A glutamate on a strand of the target, a STAS domain-containing protein from Cyanobacteriota, sat between two kinds of chemistry. Nearby were a hydrophobic isoleucine and valine, and also a string of other acidic residues. This was the surface offered to a 120-residue nanobody.

Target sequence: MTHSSFLQDELKIVEQIDGDQVILKLNGALSVTTVPYFRQAVQPFIDRKLSAIVLDFEGVTKIVSRGVGAAIDMAVQAKKQGGKLRLENVGKYGRSLYIQGVHLVAEVPELEGFEP

Starting nanobody: QLQLVESGGGLVQPGGSLRLSCEASGFTFSIQRMGWYRQAPGKQRELVAYITSDGSTNYADSVKGRFTISRDNAKNTVYLQMNSLRPEDTAIYYCAKLYRDGDGVEANYWGKGTPVTVSS

The predicted pose of the binder on its target:
Amino acid sequence: MTHSSFLQDELKIVEQIDGDQVILKLNGALSVTTVPYFRQAVQPFIDRKLSAIVLDFEGVTKIVSRGVGAAIDMAVQAKKQGGKLRLENVGKYGRSLYIQGVHLVAEVPELEGFEP
Amino acid sequence: QLQLVESGGGLVQPGGSLRLSCEASGFTFSIQRMGWYRQAPGKQRELVAYITSDGSTNYADSVKGRFTISRDNAKNTVYLQMNSLRPEDTAIYYCAKLYRDGDGVEANYWGKGTPVTVSS
Repeated sequence: MTHSSFLQDELKIVEQIDGDQVILKLNGALSVTTVPYFRQAVQPFIDRKLSAIVLDFEGVTKIVSRGVGAAIDMAVQAKKQGGKLRLENVGKYGRSLYIQGVHLVAEVPELEGFEP
Repeated sequence: QLQLVESGGGLVQPGGSLRLSCEASGFTFSIQRMGWYRQAPGKQRELVAYITSDGSTNYADSVKGRFTISRDNAKNTVYLQMNSLRPEDTAIYYCAKLYRDGDGVEANYWGKGTPVTVSS
């Protein structure tokens, strides 16, 4: 059950298996209150050692530093297991993700060749 | 490395047909919105058509019924079938990778383009 008044964000994650990778469609906010759920949703796929875990940001409405940190941590964990984290459809969040260094540990195709 | 490589442009007579192709690489093609833009001499680049990841399509009014956008996810390729071509379709056609922006789409990467000339 998800509920919000003024102070809590929501995040819904829809998974889609695509061959040897999984696509996790993110809908809502990656914020202080949703980061634990995000980590819980991603961890099983890291543990399964898939070749790639694709985070689809199309439905993302907000990303805060705690959320970026979680993505970085998940990317590092995936790499240790021989896989990778790939961020797609980052759109307007691309510059912020670049500044915080996400592209150093995850694949972010929209940021390849990016020079701020 | 993200790449979009267009092909299939050329010179064609009015009423003729062309099929444009765009091969994509360096990203997860199956979940991307893809589209075609065109730019005629002296005009701004305009959206011609786009296709969503699940195959839904959208067309500019000027090309409805004449152009068809399609995709082949196994080949990472998007197509634009252009029928009943008119001189006003003359332009450089660009493949684009799109993202959702509100109720619409915005391009965040274009290819180099393929020229199409419709002339007698």

The structures and binding effects described here were all inferred by computation, not observed. Numbering runs sequentially along each chain rather than by an antibody scheme.

That glutamate, the target's Glu88, began with hydrogen bonds to Thr28 and Gln32 in the binder's first binding loop, CDR1. From the same loop, Ile31 rested against target Ile23 and Asp56, and Arg33 formed a salt bridge with target Glu58. In CDR3, Lys97 and Asn108 engaged target Glu110. Each mutant was built from and compared with the reference, meaning the best design so far.

Q32K against the starting design gave the predicted advantage to the reference. Glutamine had hydrogen-bonded to target Glu88, whereas the lysine mutant could not be placed reliably. A positive charge near an acid was apparently not enough.

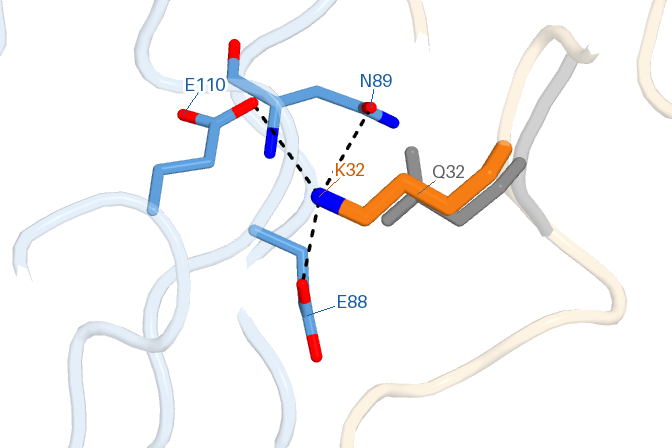
Q32K near target Glu88, Asn89 and Glu110, with the old side chain in gray, the new one in orange and target residues in blue. Here and below, any dashes link polar atoms that lie close in one sampled model; the text goes by what most predictions agree on, which may be fewer bonds.

In the model, Q32S with N108H appeared to leave the nanobody better at binding. Ser32 only grazed target Glu88 and Asn89, and His108 lay against target Glu110 without asparagine's hydrogen bond. Elsewhere, binder Arg100 gained a salt bridge to target Glu58. Serine may have eased crowding, but neither change was tested alone. The pair became the reference.

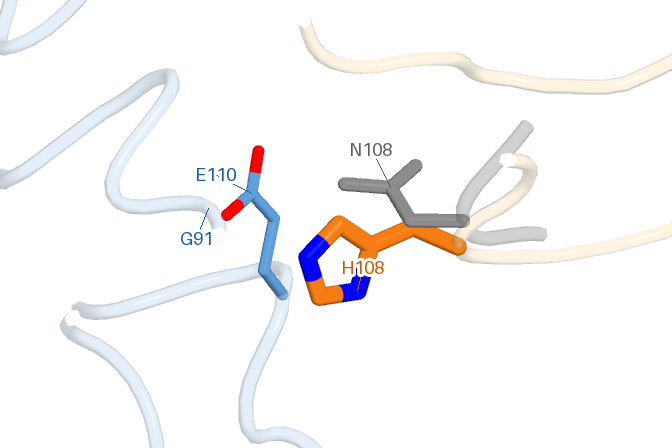
N108H beside target Gly91 and Glu110.

I31E with K97R, placed in this reference, seemed strongly unfavorable to predicted binding. Ile31 had touched target Ile23, Asp56 and Glu88, and Lys97 had paired with target Glu110, but the mutant had no convincing bound arrangement. Putting a glutamate between two acids was plausibly costly, though arginine could also have been responsible.

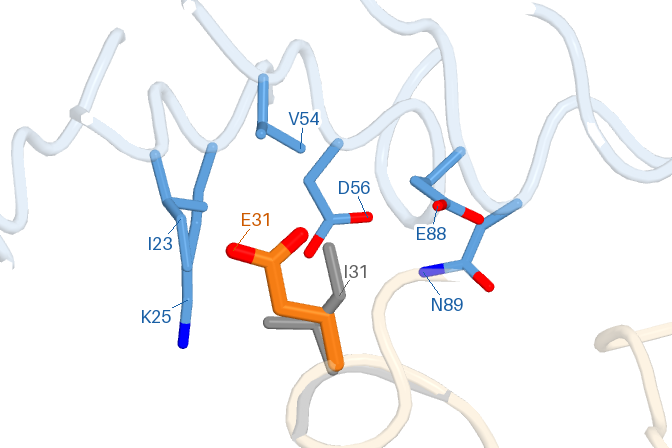
I31E laid onto the earlier design's pose, near target Ile23, Asp56 and Glu88.

S32Y left predicted affinity far lower. Serine had brushed target Glu88 and Asn89, while tyrosine yielded no dependable complex, perhaps because its ring needed more room than was available.

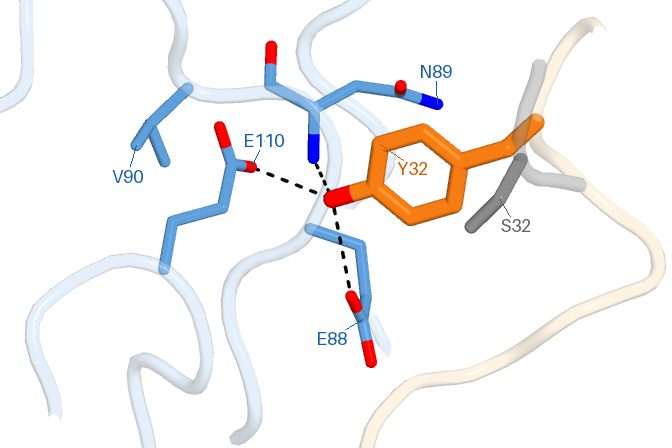
S32Y with target Glu88, Asn89, Val90 and Glu110.

Following T28I, modelled binding was enhanced. Threonine's side-chain hydrogen bonds to target Arg86 and Glu88 gave way to packing against Val54 and Glu88, while the backbone hydrogen bond to Glu88 survived. Isoleucine is branched like threonine but has no hydroxyl, and it may have made better use of this partly hydrophobic surface. The nanobody also shifted, bringing its Gln1 to target Glu112 and its Leu2 to target Glu110, while its Arg100 lost the salt bridge. T28I was carried forward.

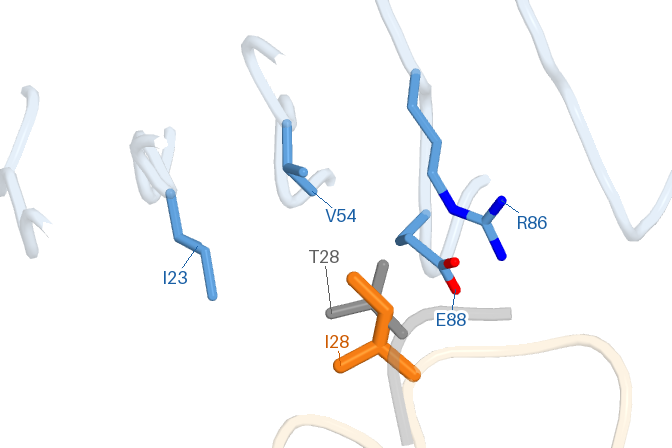
T28I with target Ile23, Val54, Arg86 and Glu88.

Within the binder, I31H sharply decreased computed affinity. Isoleucine had fitted against target Ile23, Asp56 and Glu88, with a backbone hydrogen bond to Asn89. No trustworthy placement emerged for histidine, whose flat, polar ring was probably a poor substitute for that branched shape.

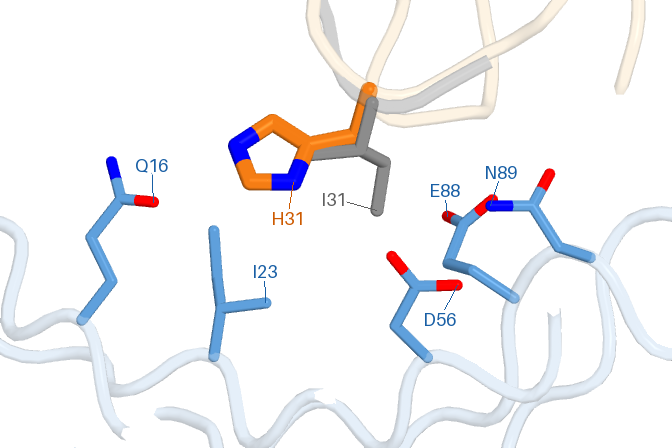
I31H among target Ile23, Asp56, Glu88 and Asn89.

I28T with S53D, set against the reference, came out behind in predicted binding. Thr28 regained a hydrogen bond to target Glu88 but gave up the packing against Val54, and binder Tyr109 lost its bond to the backbone of target Glu110. In CDR2, where serine had made no lasting contact, Asp53 formed a salt bridge with target Lys25. That new pair apparently did not cover the losses.

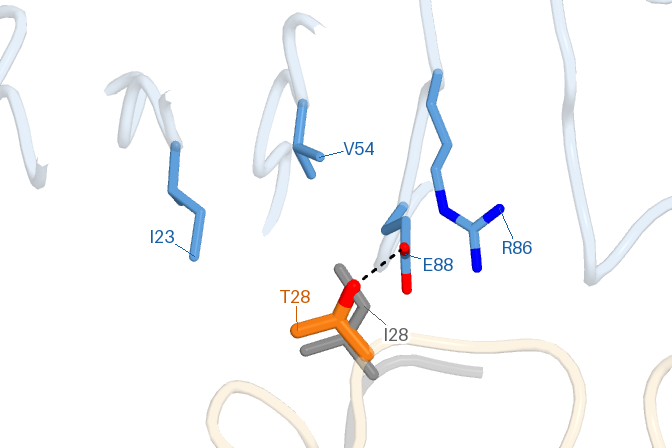
I28T beside target Ile23, Val54, Arg86 and Glu88.

In the model, I28K with R33N appeared to leave binding about the same. Lys28 let go of target Val54, lay along Ile23 and Glu88, and reached Asp18 for a salt bridge. Meanwhile, Asn33 made only a hydrogen bond to target Glu58, where arginine had made a salt bridge. A gain and a loss may have cancelled, and the reference stayed.

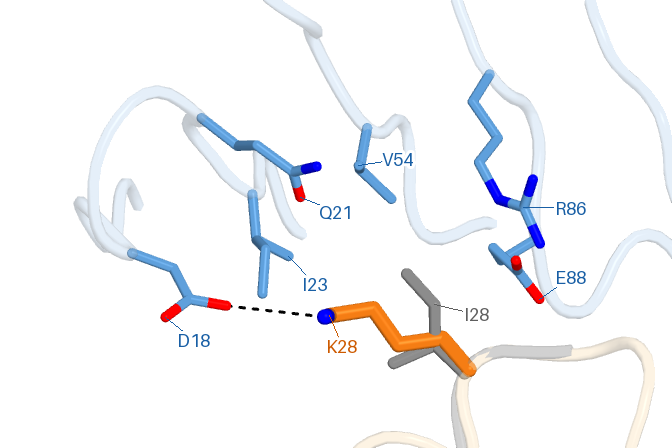
I28K with target Asp18, Ile23, Val54 and Glu88.

I31L with Y99F seemed highly unfavorable to computed binding. Leu31 kept target Ile23 and the backbone bond to Asn89, but no longer pressed against Asp56 or Glu88. Phe99, lacking tyrosine's hydroxyl, lost the hydrogen bond to target Glu110 and rested on Gly91 and Lys92. Both changes were chemically modest, yet each removed specific contacts, and either could have driven the drop.

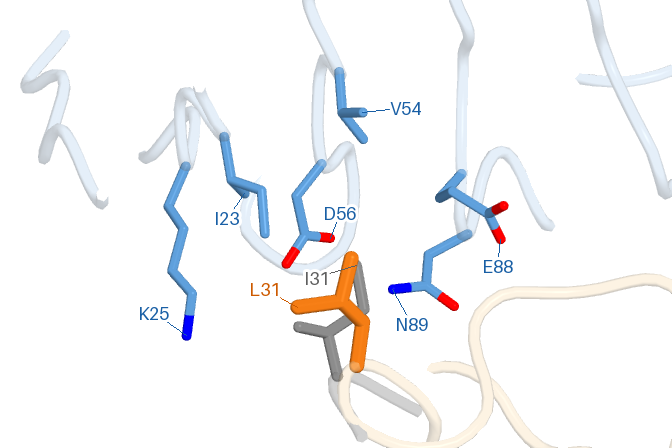
I31L near target Ile23, Asp56, Glu88 and Asn89.

I28K with H108N left predicted affinity higher. Lys28 again traded target Val54 for Ile23 and a salt bridge to Asp18, using both its hydrocarbon stem and its charged tip. Asn108 restored a hydrogen bond to target Glu110, where histidine no longer had a steady partner. This time the binder also kept Arg33 and its salt bridge. The credit could not be divided between the changes, and both entered the reference.

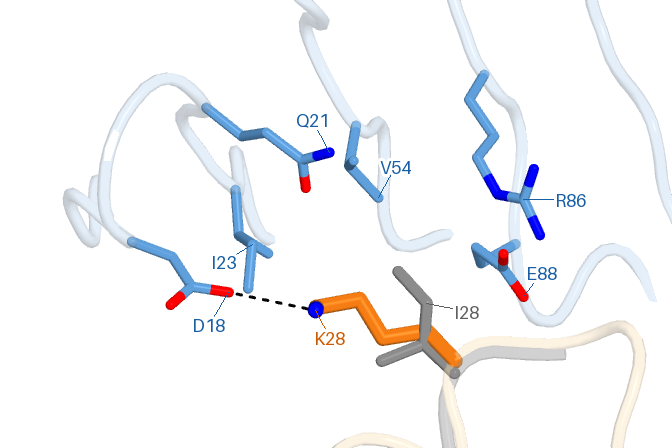
I28K among target Asp18, Gln21, Ile23 and Glu88.

Following G104S, modelled binding was essentially unaltered. Neither glycine nor serine at this CDR3 position held a consistent contact with the target, and the change was not kept.

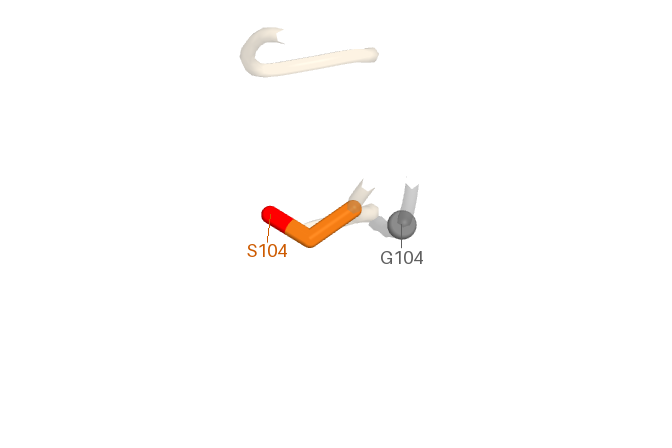
G104S, with no target residue close enough to draw.

The K97H change greatly decreased the binder's expected affinity. Lysine had joined a hydrogen bond to target Asn89 with a salt bridge to Glu110, and the mutant found no reliable position. Histidine, shorter and mostly uncharged, probably could not do both jobs.

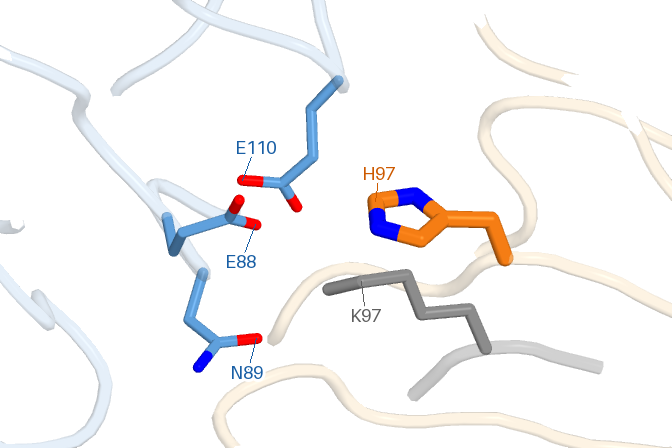
K97H with target Glu88, Asn89 and Glu110.

G26W with R33H gave the reference a large predicted advantage. Where glycine had skimmed the surface, Trp26 spread across target Glu107, Pro109 and Glu112 and added hydrogen bonds. His33 still touched and hydrogen-bonded to target Glu58, but the salt bridge was gone, and binder Lys28 slipped off target Ile23. Those losses may have outweighed the new contacts, or the bulky tryptophan may have carried its own cost.

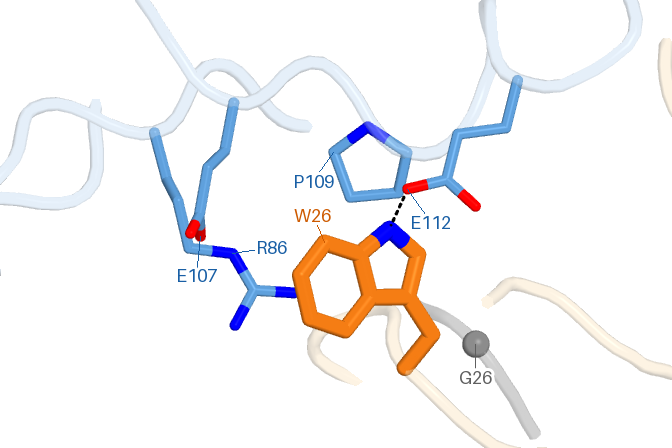
G26W beside target Arg86, Glu107, Pro109 and Glu112.

In the model, F27I with R33Y appeared to leave the nanobody far worse at binding. Phe27 had only lightly met target Arg86, Glu88 and Pro109, while Arg33 had paired with target Glu58. The mutant gave no credible complex. Losing the charge at position 33 was one plausible cause, and disturbing the shape of CDR1 was another.

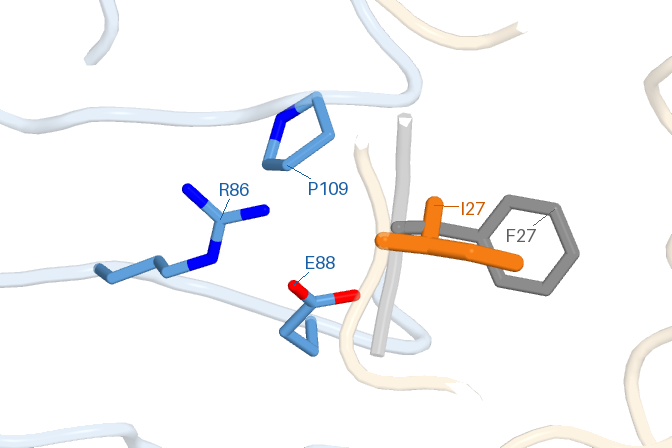
F27I with target Arg86, Glu88 and Pro109.

I31T with S32I seemed very unfavorable to predicted binding. The reference had Ile31 against target Ile23, Asp56 and Glu88, and Ser32 now hydrogen-bonded to target Asn89. The mutant's placement was uncertain, but threonine offered less hydrophobic surface, and isoleucine replaced serine's hydroxyl with bulk. Either might have hurt.

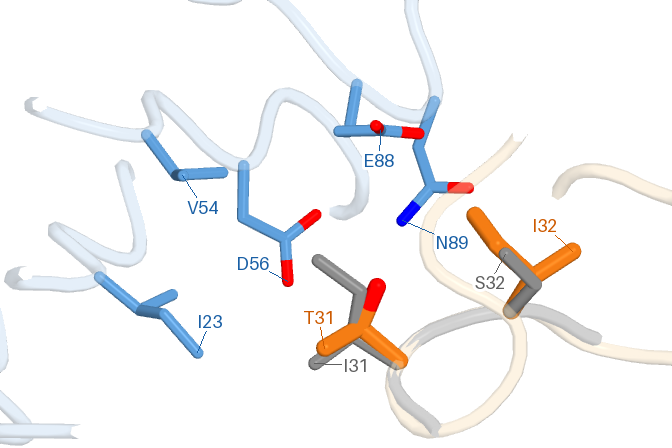
I31T and S32I laid onto the earlier design's pose, near target Ile23, Asp56, Glu88 and Asn89.

F27L with R100N left computed affinity lower. Both positions made only glancing contacts before and after, so their own interactions explained little. Elsewhere, despite some new hydrogen bonds, binder Ser32 lost its bond to target Asn89, and binder Lys97 and Tyr109 lost their polar links to target Glu110. The effect may therefore have been indirect.

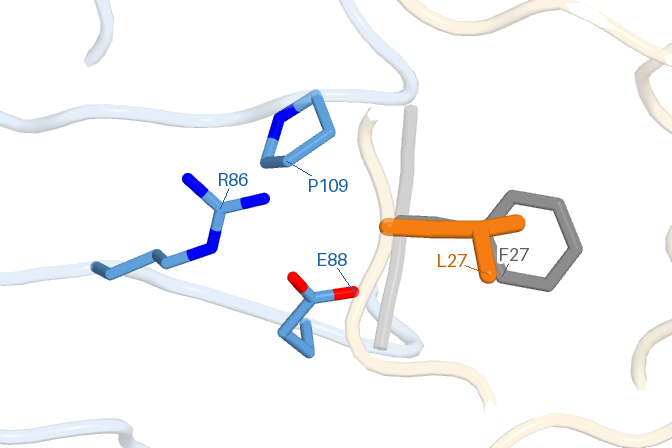
F27L near target Arg86, Glu88 and Pro109.

Following K97R, this time alone, modelled binding was severely reduced. Lysine's links to target Asn89 and Glu110 gave way to a complex that could not be confidently modelled. Since arginine kept the positive charge, the position seemed to depend on lysine's size and compact tip as well. This change could thus have sufficed to explain the earlier result with I31E.

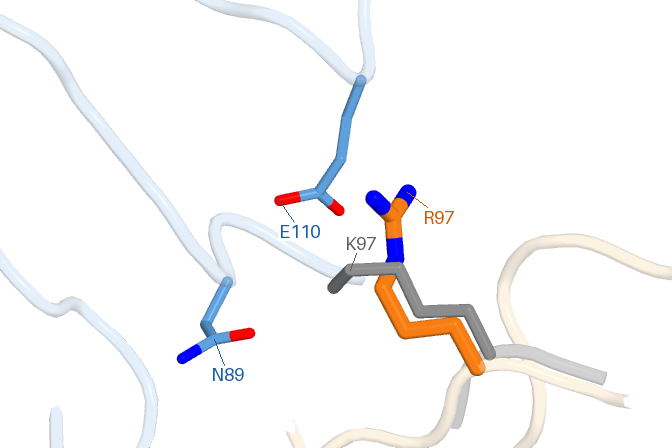
K97R beside target Asn89 and Glu110.

Together, S32R and S53D steeply decreased predicted affinity. Ser32 had bonded to target Asn89, Ser53 had lacked a stable partner, and no clear binding arrangement emerged once they were replaced. Crowding at position 32 would fit the lysine and tyrosine results, although Asp53 could have contributed.

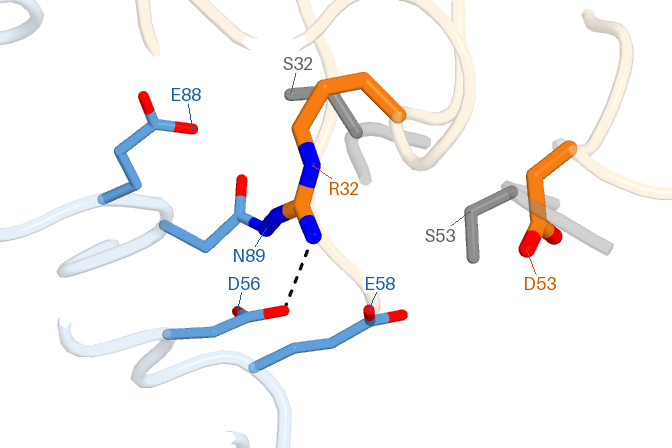
S32R and S53D with target Asp56, Glu58, Glu88 and Asn89.

S32H with R33K fell far behind the reference in predicted binding. His32 kept a hydrogen bond to target Asn89, added one to Glu88 and packed against both, while Lys33 preserved the salt bridge to target Glu58. However, binder Lys28 lost target Ile23, and binder Lys97 and Tyr109 lost hydrogen bonds to target Asn89 and Glu110. The larger residue at 32 may have gained contacts at its neighbors' expense, though the two changes were not separated.

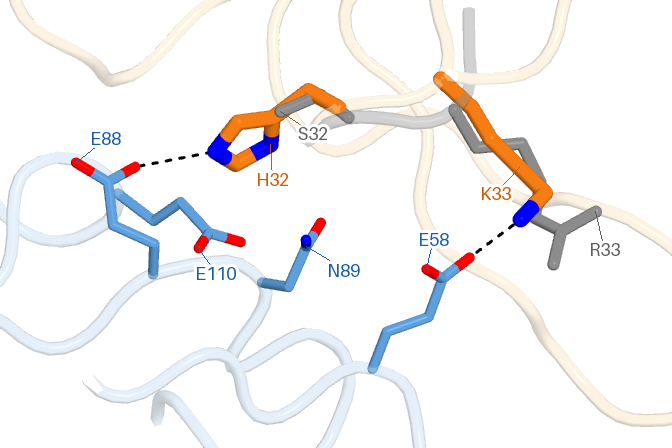
S32H and R33K with target Glu58, Glu88, Asn89 and Glu110.

The best design overall was the one produced by I28K with H108N. Because position 108 had returned to asparagine, it differed from the start only by T28K and Q32S. It was predicted to bind far better than the starting nanobody, with moderate confidence in the modelled interface.

Final nanobody: QLQLVESGGGLVQPGGSLRLSCEASGFKFSISRMGWYRQAPGKQRELVAYITSDGSTNYADSVKGRFTISRDNAKNTVYLQMNSLRPEDTAIYYCAKLYRDGDGVEANYWGKGTPVTVSS

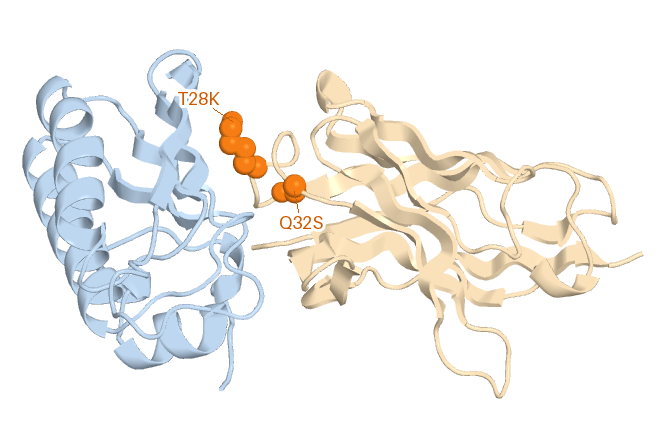
The final complex, with the target in pale blue, the binder in pale orange and the side chains that differ from the start as orange spheres.

Against this target, the predictions favored well-placed positive charges around a closely fitted hydrophobic contact. In the binder's CDR1, that meant isoleucine at 31 against target Ile23, Asp56 and Glu88, and a small serine at 32 beside target Asn89. Position 28 did best with hydrocarbon to lay along the target's strands, from isoleucine or from a lysine that also reached target Asp18. Arginine at 33 paired with target Glu58, although its replacements were only tried alongside other changes.

In CDR3, the predictions favored lysine specifically at 97, linking target Asn89 and Glu110. Binder Asn108 and Tyr109 added hydrogen bonds to that glutamate, and Tyr99 lay over target Gly91 and Lys92. They argued against bulk at 32, reshaping 31 or substituting 97, even with another positive residue, and against adding contacts at the expense of those already holding the site.